Substitutions in a nanobody against a Thiotrichaceae helix-turn-helix protein

The target is a helix-turn-helix domain containing protein from Thiotrichaceae: MKFAQPIPEEIRVTLQEMYMNHPTFRCRQRAQAILLSTRGFTLAELWSILDVRRDAISEWLDRWEHEGLLGLYDRPRSGCPRIYTEAEVALLKTLVDEEPRQIKTAQTKLADLTQKVASTSTLKRLLKKSSTTSGSGCVTH

The starting nanobody, numbered sequentially rather than by an antibody scheme, is: QVQLVETGGGLVQPGGSLRLSCTASGFTLSTYSNTWYRQAPGKQRELVAVIISDLGIINYTDSVRGRFTISRDNTKNMVYLQMNSLKPEDTAVYYCNVREYDSWGQGTQVTVSS

Backbone model:
């Protein structure tokens, strides 16, 4: 069973403030996940009440363990405003619709078509919870 | 000795409502992680709702969100689960639990049937 380690009071207060007041919904979710994990809630229980997949929560616990609070923030993308245009994001969605369970296939095809390389994590992020979301990220090259 | 007792279960028609209560003796609920779980026949126990007032956390599993409400009355040392718009798939034994003590009640049966 993976759990966050017990934390000092001052860190708990900081996490509680982040959960309650941070403007980014995802950062609030990550703080909640850590707080619940310190109270003995399992990955399966966290998955059942948080609007994310279980592998995301496991990643958040790993980032927390290795990076502390910095691990709970969204990482800056490769130093530029966007990795893909709106047309390229639409192309990504089309490629994923063709083979929804094979993101690596979409990654390869998109890289071939756009001459831009992004990790599968970046592509999943562009697609995550999206019916209308356009990606905002940076080209890594 | 820490004890938790659930009450309020029963037989109800689909669309009906029930309020479950959990009473604690031997300790005060207000600083602990208070949870409701349920276990349907032949299934594993699943989390339903959580309230942790000192952290400001109230949350629910997706299958009950918007229909169930967890709350606490500190003056009576009780936790409640208000269940509205009940469905046959809500049929289960419901347990309250305090995470920090690994303490469970005996459960209360909720049956939703036409």
């Amino acid at each position: 069973m993976k759990f966050a380690q017990p934390i000092p009071e001052e860190i708990r207060v900081t996490l509680q403030e982040m959960y309650m007041n941070h403007p980014t919904f995802r950062c609030r979710q990550r703080a909640q996940a850590i707080l619940l994990s310190t109270r003995g809630f399992t990955l399966a229980e966290l998955w059942s009440i948080l609007d994310v997949r279980r592998d995301a929560i496991s990643e958040w616990l790993d980032r927390w363990e290795h990076e502390g609070l910095l691990g709970l923030y969204d990482r800056p993308r490769s130093g530029c405003p966007r990795i893909y245009t709106e047309a390229e994001v639409a192309l990504l969605k089309t490629l994923v619709d063709e083979e929804p369970r094979q993101i690596k296939t979409a990654q390869t095809k998109l890289a071939d078509l756009t001459q831009k390389v992004a990790s599968t994590s970046t592509l999943k992020r562009l697609l995550k919870k999206s019916s209308t979301t356009s990606g905002s990220g940076c080209v890594t090259h | 000795q820490v004890q938790l007792v659930e009450t309020g279960g029963g037989l109800v028609q689909p669309g009906g409502s029930l309020r479950l209560s959990c009473t604690a003796s031997g300790f005060t609920l207000s600083t602990y992680s208070n949870t409701w779980y349920r276990q349907a026949p032949g299934k594993q126990r699943e989390l339903v709702a959580v309230i942790i007032s000192d952290l400001g956390i109230i949350n629910y599993t997706d299958s009950v969100r918007g229909r169930f409400t967890i709350s606490r009355d500190n003056t009576k040392n009780m936790v409640y689960l208000q269940m509205n718009s009940l469905k046959p798939e809500d049929t289960a034994v419901y347990y309250c639990n305090v995470r920090e003590y690994d303490s469970w009640g005996q459960g209360t049966q909720v049956t939703v049937s036409s």

Every structure and binding effect here is predicted by computer, and none is measured.

Does I52T/G56N/R99N make the starting design, our first reference, a weaker binder? Yes, it is predicted to be far weaker, with no reliable bound structure. In the reference, I52 of CDR2 grazes the target and G56 makes a backbone hydrogen bond to target Y19. R99 of CDR3 forms a salt bridge with target E45, rests on F41 and hydrogen-bonds to the G40 backbone. Short, neutral asparagine cannot keep that bridge, a plausible cause, though three residues change together.

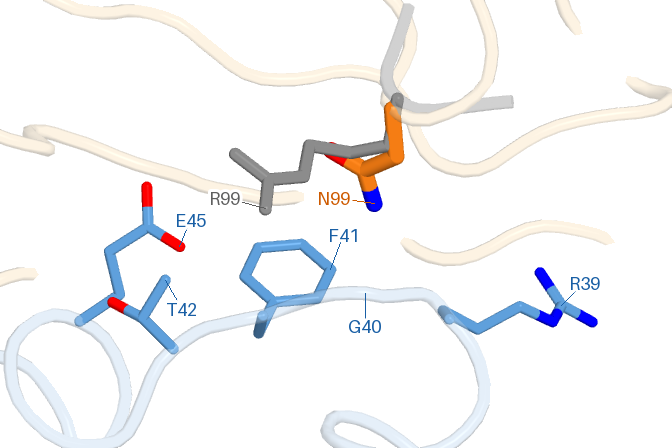
R99N is overlaid on the earlier pose near target G40, F41 and E45, with the old side chain gray, the new one orange and target residues blue. Here and below, any dashes link polar atoms that lie close in one sampled model; the text follows the consensus of the predictions, so the two can differ.

Is S33D/G56E worth synthesizing if we want tighter binding? Probably not, since predicted binding looks unchanged. In CDR1, S33 hydrogen-bonds to target R39 and touches F41, whereas D33 makes a salt bridge with R39. E56 trades the backbone bond to target Y19 for contact with M20. Gains and losses may cancel, and the reference stays.

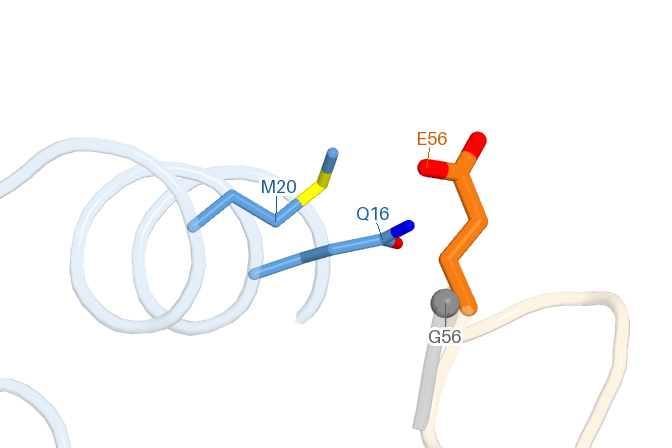
G56E is shown with target Q16 and M20.

Is the effect of R99Y on affinity positive, negative or null? Strongly negative in the prediction, and no dependable pose emerges. Here the nanobody's position 99 changes alone. Tyrosine could in principle lie against target F41, but it offers E45 no positive charge, which suggests that the salt bridge matters greatly.

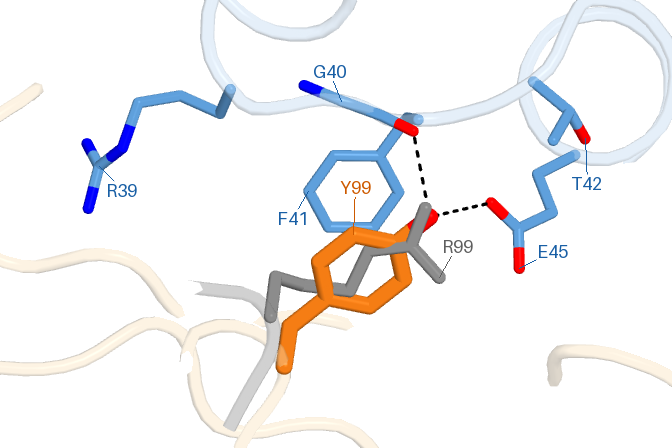
R99Y is shown with target G40, F41 and E45.

We need a binder at least as good as the reference, so does D54Q/I57H/N59H clear that bar? No, it is predicted to fall far short, without a trustworthy pose. In the reference CDR2, D54 pairs with target R39 and bonds through its backbone to Q16. I57 nestles against target Y19, Q32 and L36, while N59 hydrogen-bonds to Q32 and touches I49. A polar histidine may suit the largely hydrophobic site of I57 poorly, but the three effects cannot be separated.

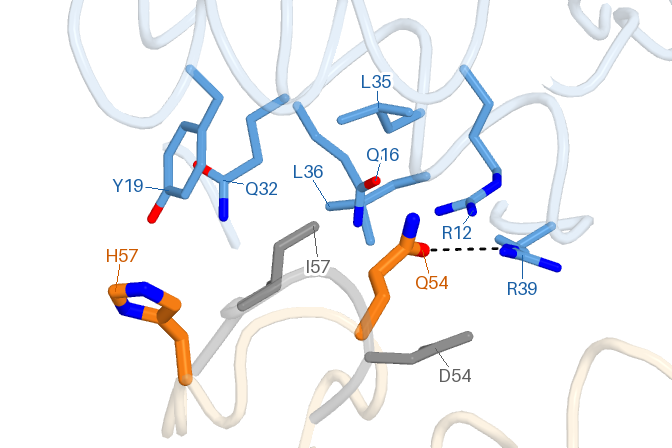
I57H and D54Q are shown with target Q16, Y19, Q32, L36 and R39.

Could T31S/R99K boost affinity for the target? Yes, it is predicted to, and it becomes the reference. T31 of CDR1 only brushes target R39, and S31 has no lasting contact. K99 gives up the bond to target G40 but keeps the F41 contact and the E45 salt bridge, as suits another long, positive side chain. The contacts do not explain the gain, and neither substitution can claim it alone.

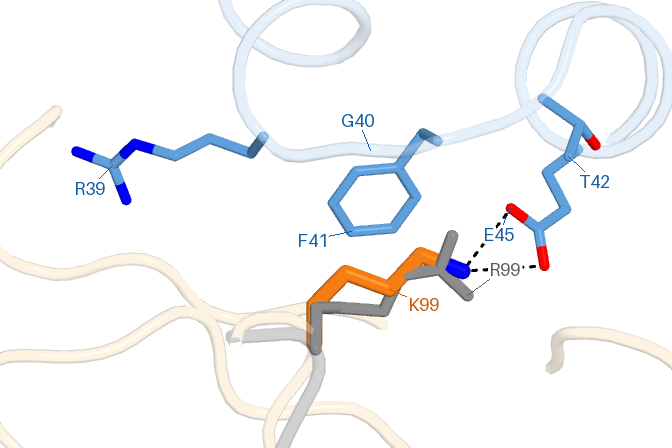
R99K is shown with target G40, F41 and E45.

Does L55F/K99F weaken binding? Yes, greatly by prediction, and the variant cannot be placed with confidence. L55 of CDR2 lies against target L35 and the long side chains of R12 and R39. Phenylalanine keeps that position hydrophobic, but at 99 it removes the charge facing target E45. Given R99Y, that loss is the likelier cause.

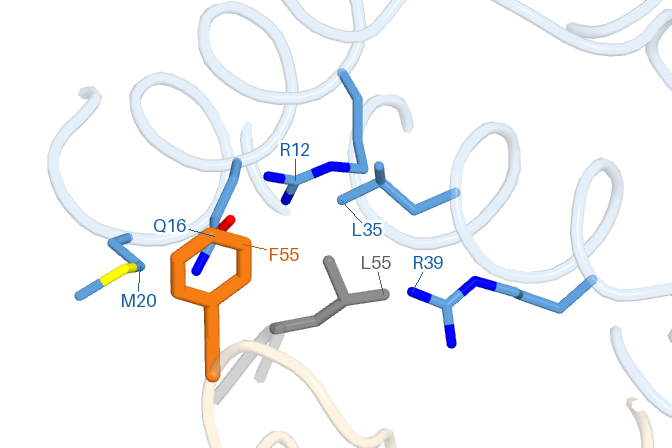
L55F is overlaid on the earlier pose near target R12, L35 and R39.

Would L55A/K99N be worth making for tighter binding? No, it is expected to bind far worse, again with no convincing pose. Alanine would fill little of the space L55 occupies beside target L35, and asparagine cannot form the salt bridge with target E45. Either loss could be responsible.

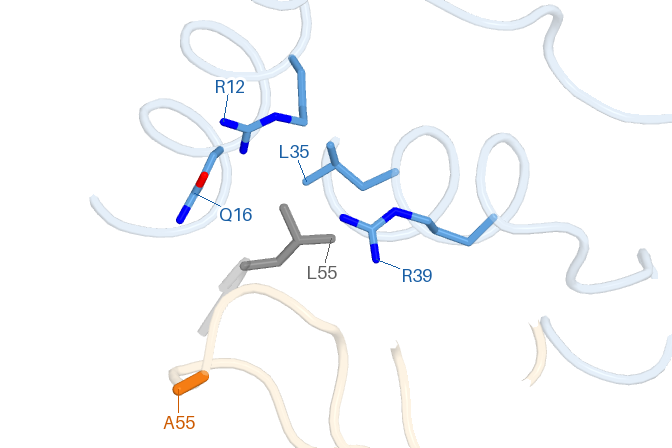
L55A is overlaid on the earlier pose near target R12, L35 and R39.

Which way does D54Y/I57V move affinity? Sharply down, according to the prediction, which finds no reliable pose. Tyrosine replaces the acid paired with target R39 by a bulky ring, and valine shortens the side chain that meets target Y19, Q32 and L36. Crowding, looser packing or both may be at work.

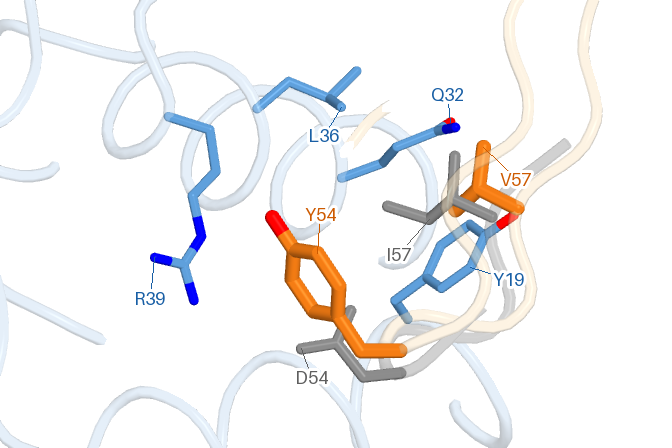
D54Y and I57V are shown with target Y19, Q32, L36 and R39.

Is D54N/L55M/N59E at least as good as the reference? Yes, it roughly matches it in predicted binding, without replacing it. N54 loses the salt bridge with target R39 but keeps the backbone bond to Q16. M55 still covers target L35 and R39, exchanging R12 for Q16, and E59 retains the hydrogen bond to Q32. The nanobody's S31 and I52 also pick up target R39, so the bridge from 54 appears replaceable.

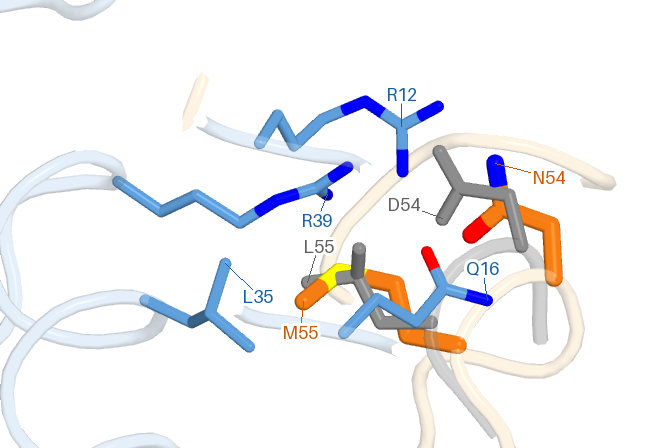
L55M and D54N are shown with target R12, Q16, L35 and R39.

Could D54W/I57L strengthen binding? No, it is predicted to reduce it greatly. W54 keeps the backbone bond to target Q16 and leans on R12 and R39, but the salt bridge is gone and the neighboring L55 loses R39. L57 meets the same target residues as I57. The large ring may crowd the loop, or leucine's different branching may fit less well; the contacts do not settle which.

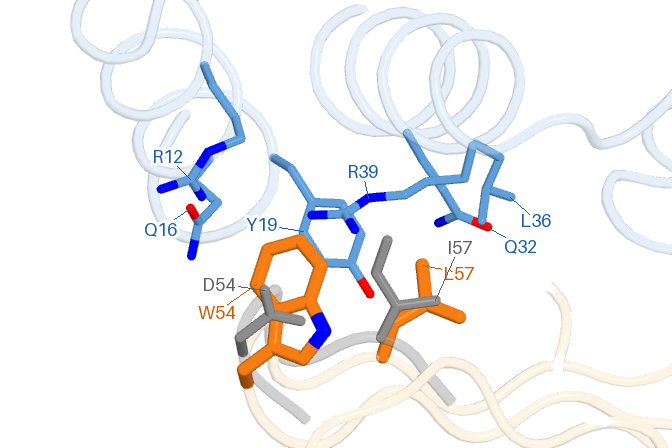
I57L and D54W are shown with target R12, Y19, Q32, L36 and R39.

Does L55Y make this a weaker binder? No, predicted binding is about the same, and the reference stands. Y55 keeps leucine's contacts with target R12, L35 and R39 and adds a hydrogen bond to R39, while the nanobody's D54 loses its salt bridge. An aromatic ring evidently fits here, which supports blaming position 99 for the L55F/K99F result.

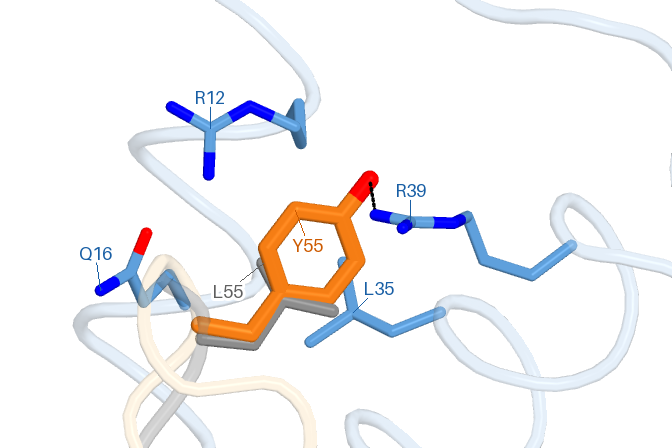
L55Y is shown with target R12, L35 and R39.

If tighter binding is the goal, does D54E deserve synthesis? Probably not, as computed binding hardly moves. Glutamate is one carbon longer but preserves both the salt bridge with target R39 and the backbone bond to Q16. The loop seems to absorb the extra length, and we keep the reference.

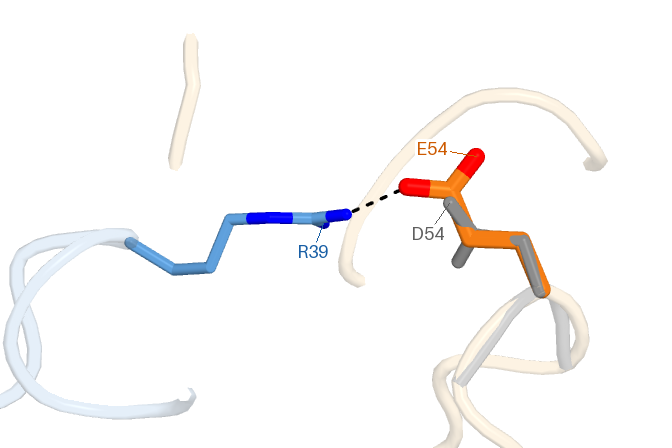
D54E is shown with target R39.

Does D54S/L55W/G56N have a positive, negative or null effect? A positive one on predicted affinity, making it the new reference. S54 drops the salt bridge and only skims the target. W55 covers target R12, L35 and R39 and now supplies the backbone bond to Q16. N56 keeps the bond to target Y19 and adds contact with M20. The nanobody's I57 also gains target L35, and its E100 packs against R39. A small residue at 54 may leave room for tryptophan's broad ring, but the credit belongs to the set.

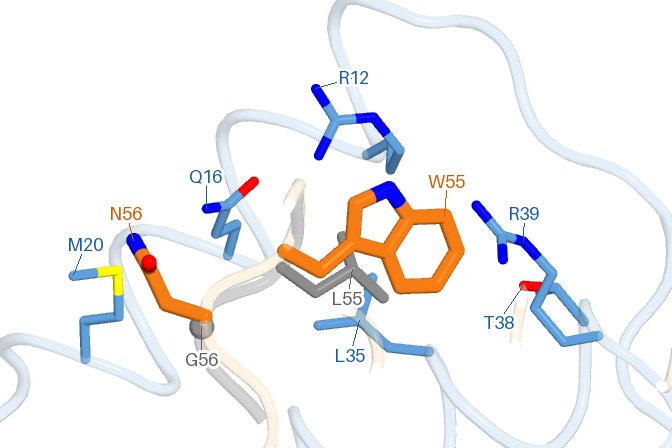
L55W and G56N are shown with target R12, Q16, M20, L35 and R39.

Does T35S/I52V/N56P meet the standard of this reference? No, its predicted binding falls short. Losing a methyl group each, S35 in CDR1 slips away from target F41 and V52 from target R39. P56 retains the contacts with target Y19 and M20, though proline restricts the backbone. Thinner packing is a reasonable, unproven explanation.

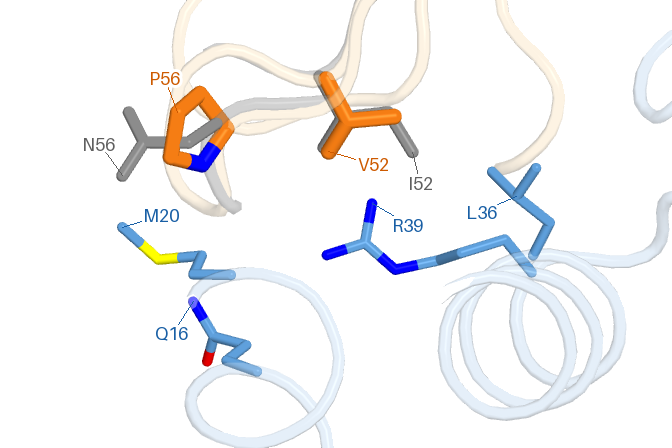
N56P and I52V are shown with target Q16, M20, L36 and R39.

Might N56F/K99R raise affinity? No, the prediction is that it lowers it. F56 keeps asparagine's contacts with target Y19 and M20, and R99 restores the bond to target G40, but the nanobody's W55 loses its backbone bond to Q16. The ring may disturb CDR2, or lysine may suit 99 better; this round cannot distinguish them.

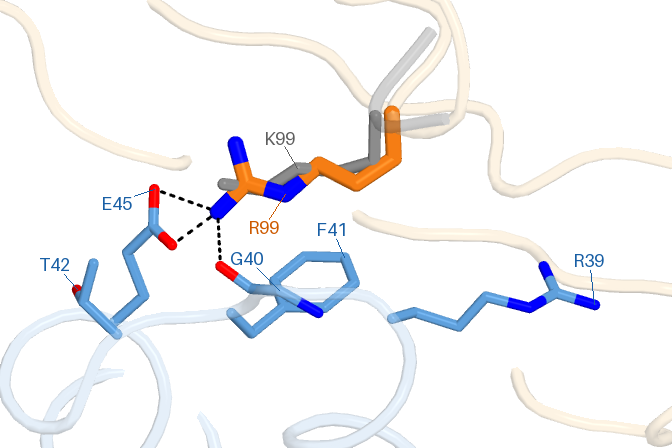
K99R is shown with target G40, F41 and E45.

Is the binder weaker with V50M? Yes, it is predicted to be weaker. V50 of CDR2 sits against target F41, and methionine keeps that contact while reaching L36 too. The added contact does not help, perhaps because a long, flexible side chain fits this spot less neatly than compact valine.

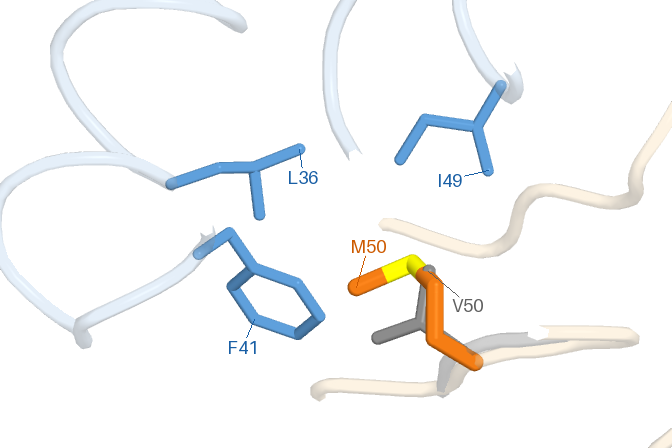
V50M is shown with target L36, F41 and I49.

Is Y32P worth synthesizing for tighter binding? Yes, likely so, since predicted binding improves, and it becomes the reference. Both tyrosine and proline at this CDR1 position merely graze target R39. Around them, the nanobody's S31 gains a backbone bond to target R39 and S54 one to Q16, while S33 loses contact with F41. Proline may act indirectly, holding the loop in a favorable shape.

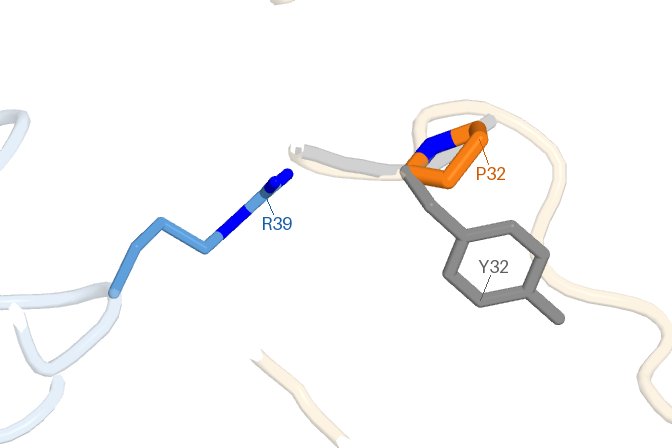
Y32P is shown with target R39.

The best design overall carries T31S/Y32P/D54S/L55W/G56N/R99K, and is predicted to bind far better than the start, with a confidently modelled interface: QVQLVETGGGLVQPGGSLRLSCTASGFTLSSPSNTWYRQAPGKQRELVAVIISSWNIINYTDSVRGRFTISRDNTKNMVYLQMNSLKPEDTAVYYCNVKEYDSWGQGTQVTVSS

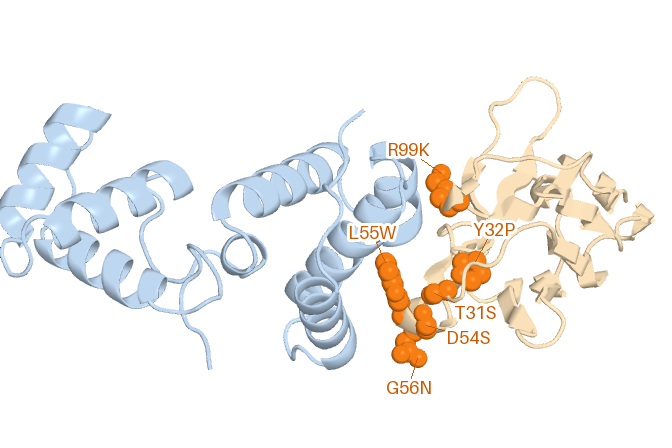
The final complex has the target in pale blue, the binder in pale orange and the side chains that differ from the start as orange spheres.

What does this target want from a binder? The predictions most clearly favor a long, positive side chain at binder position 99, lying on target F41 and pairing with E45. They also favor keeping T35 and compact V50 against target F41. Target R39 is served by hydrogen bonds from binder S31 and S33, packing from I52 and a salt bridge from E100, with proline preferred to tyrosine at 32.

Along CDR2, the favored combination is small serine at 54, tryptophan at 55 over target R12, L35 and R39, and asparagine at 56 beside target Q16, Y19 and M20. Binder I57, against target Y19, L35 and L36, is safest left alone, although it never changes without 54 changing too. Binder N59 bonds to target Q32, and framework Y37, L47 and R65, all untested, engage the target around E45 and I49.

The predictions argue against a neutral residue at binder position 99 and methionine at 50. Less certainly, they discourage aromatic rings at 54 or 56 and smaller side chains at 35 or 52.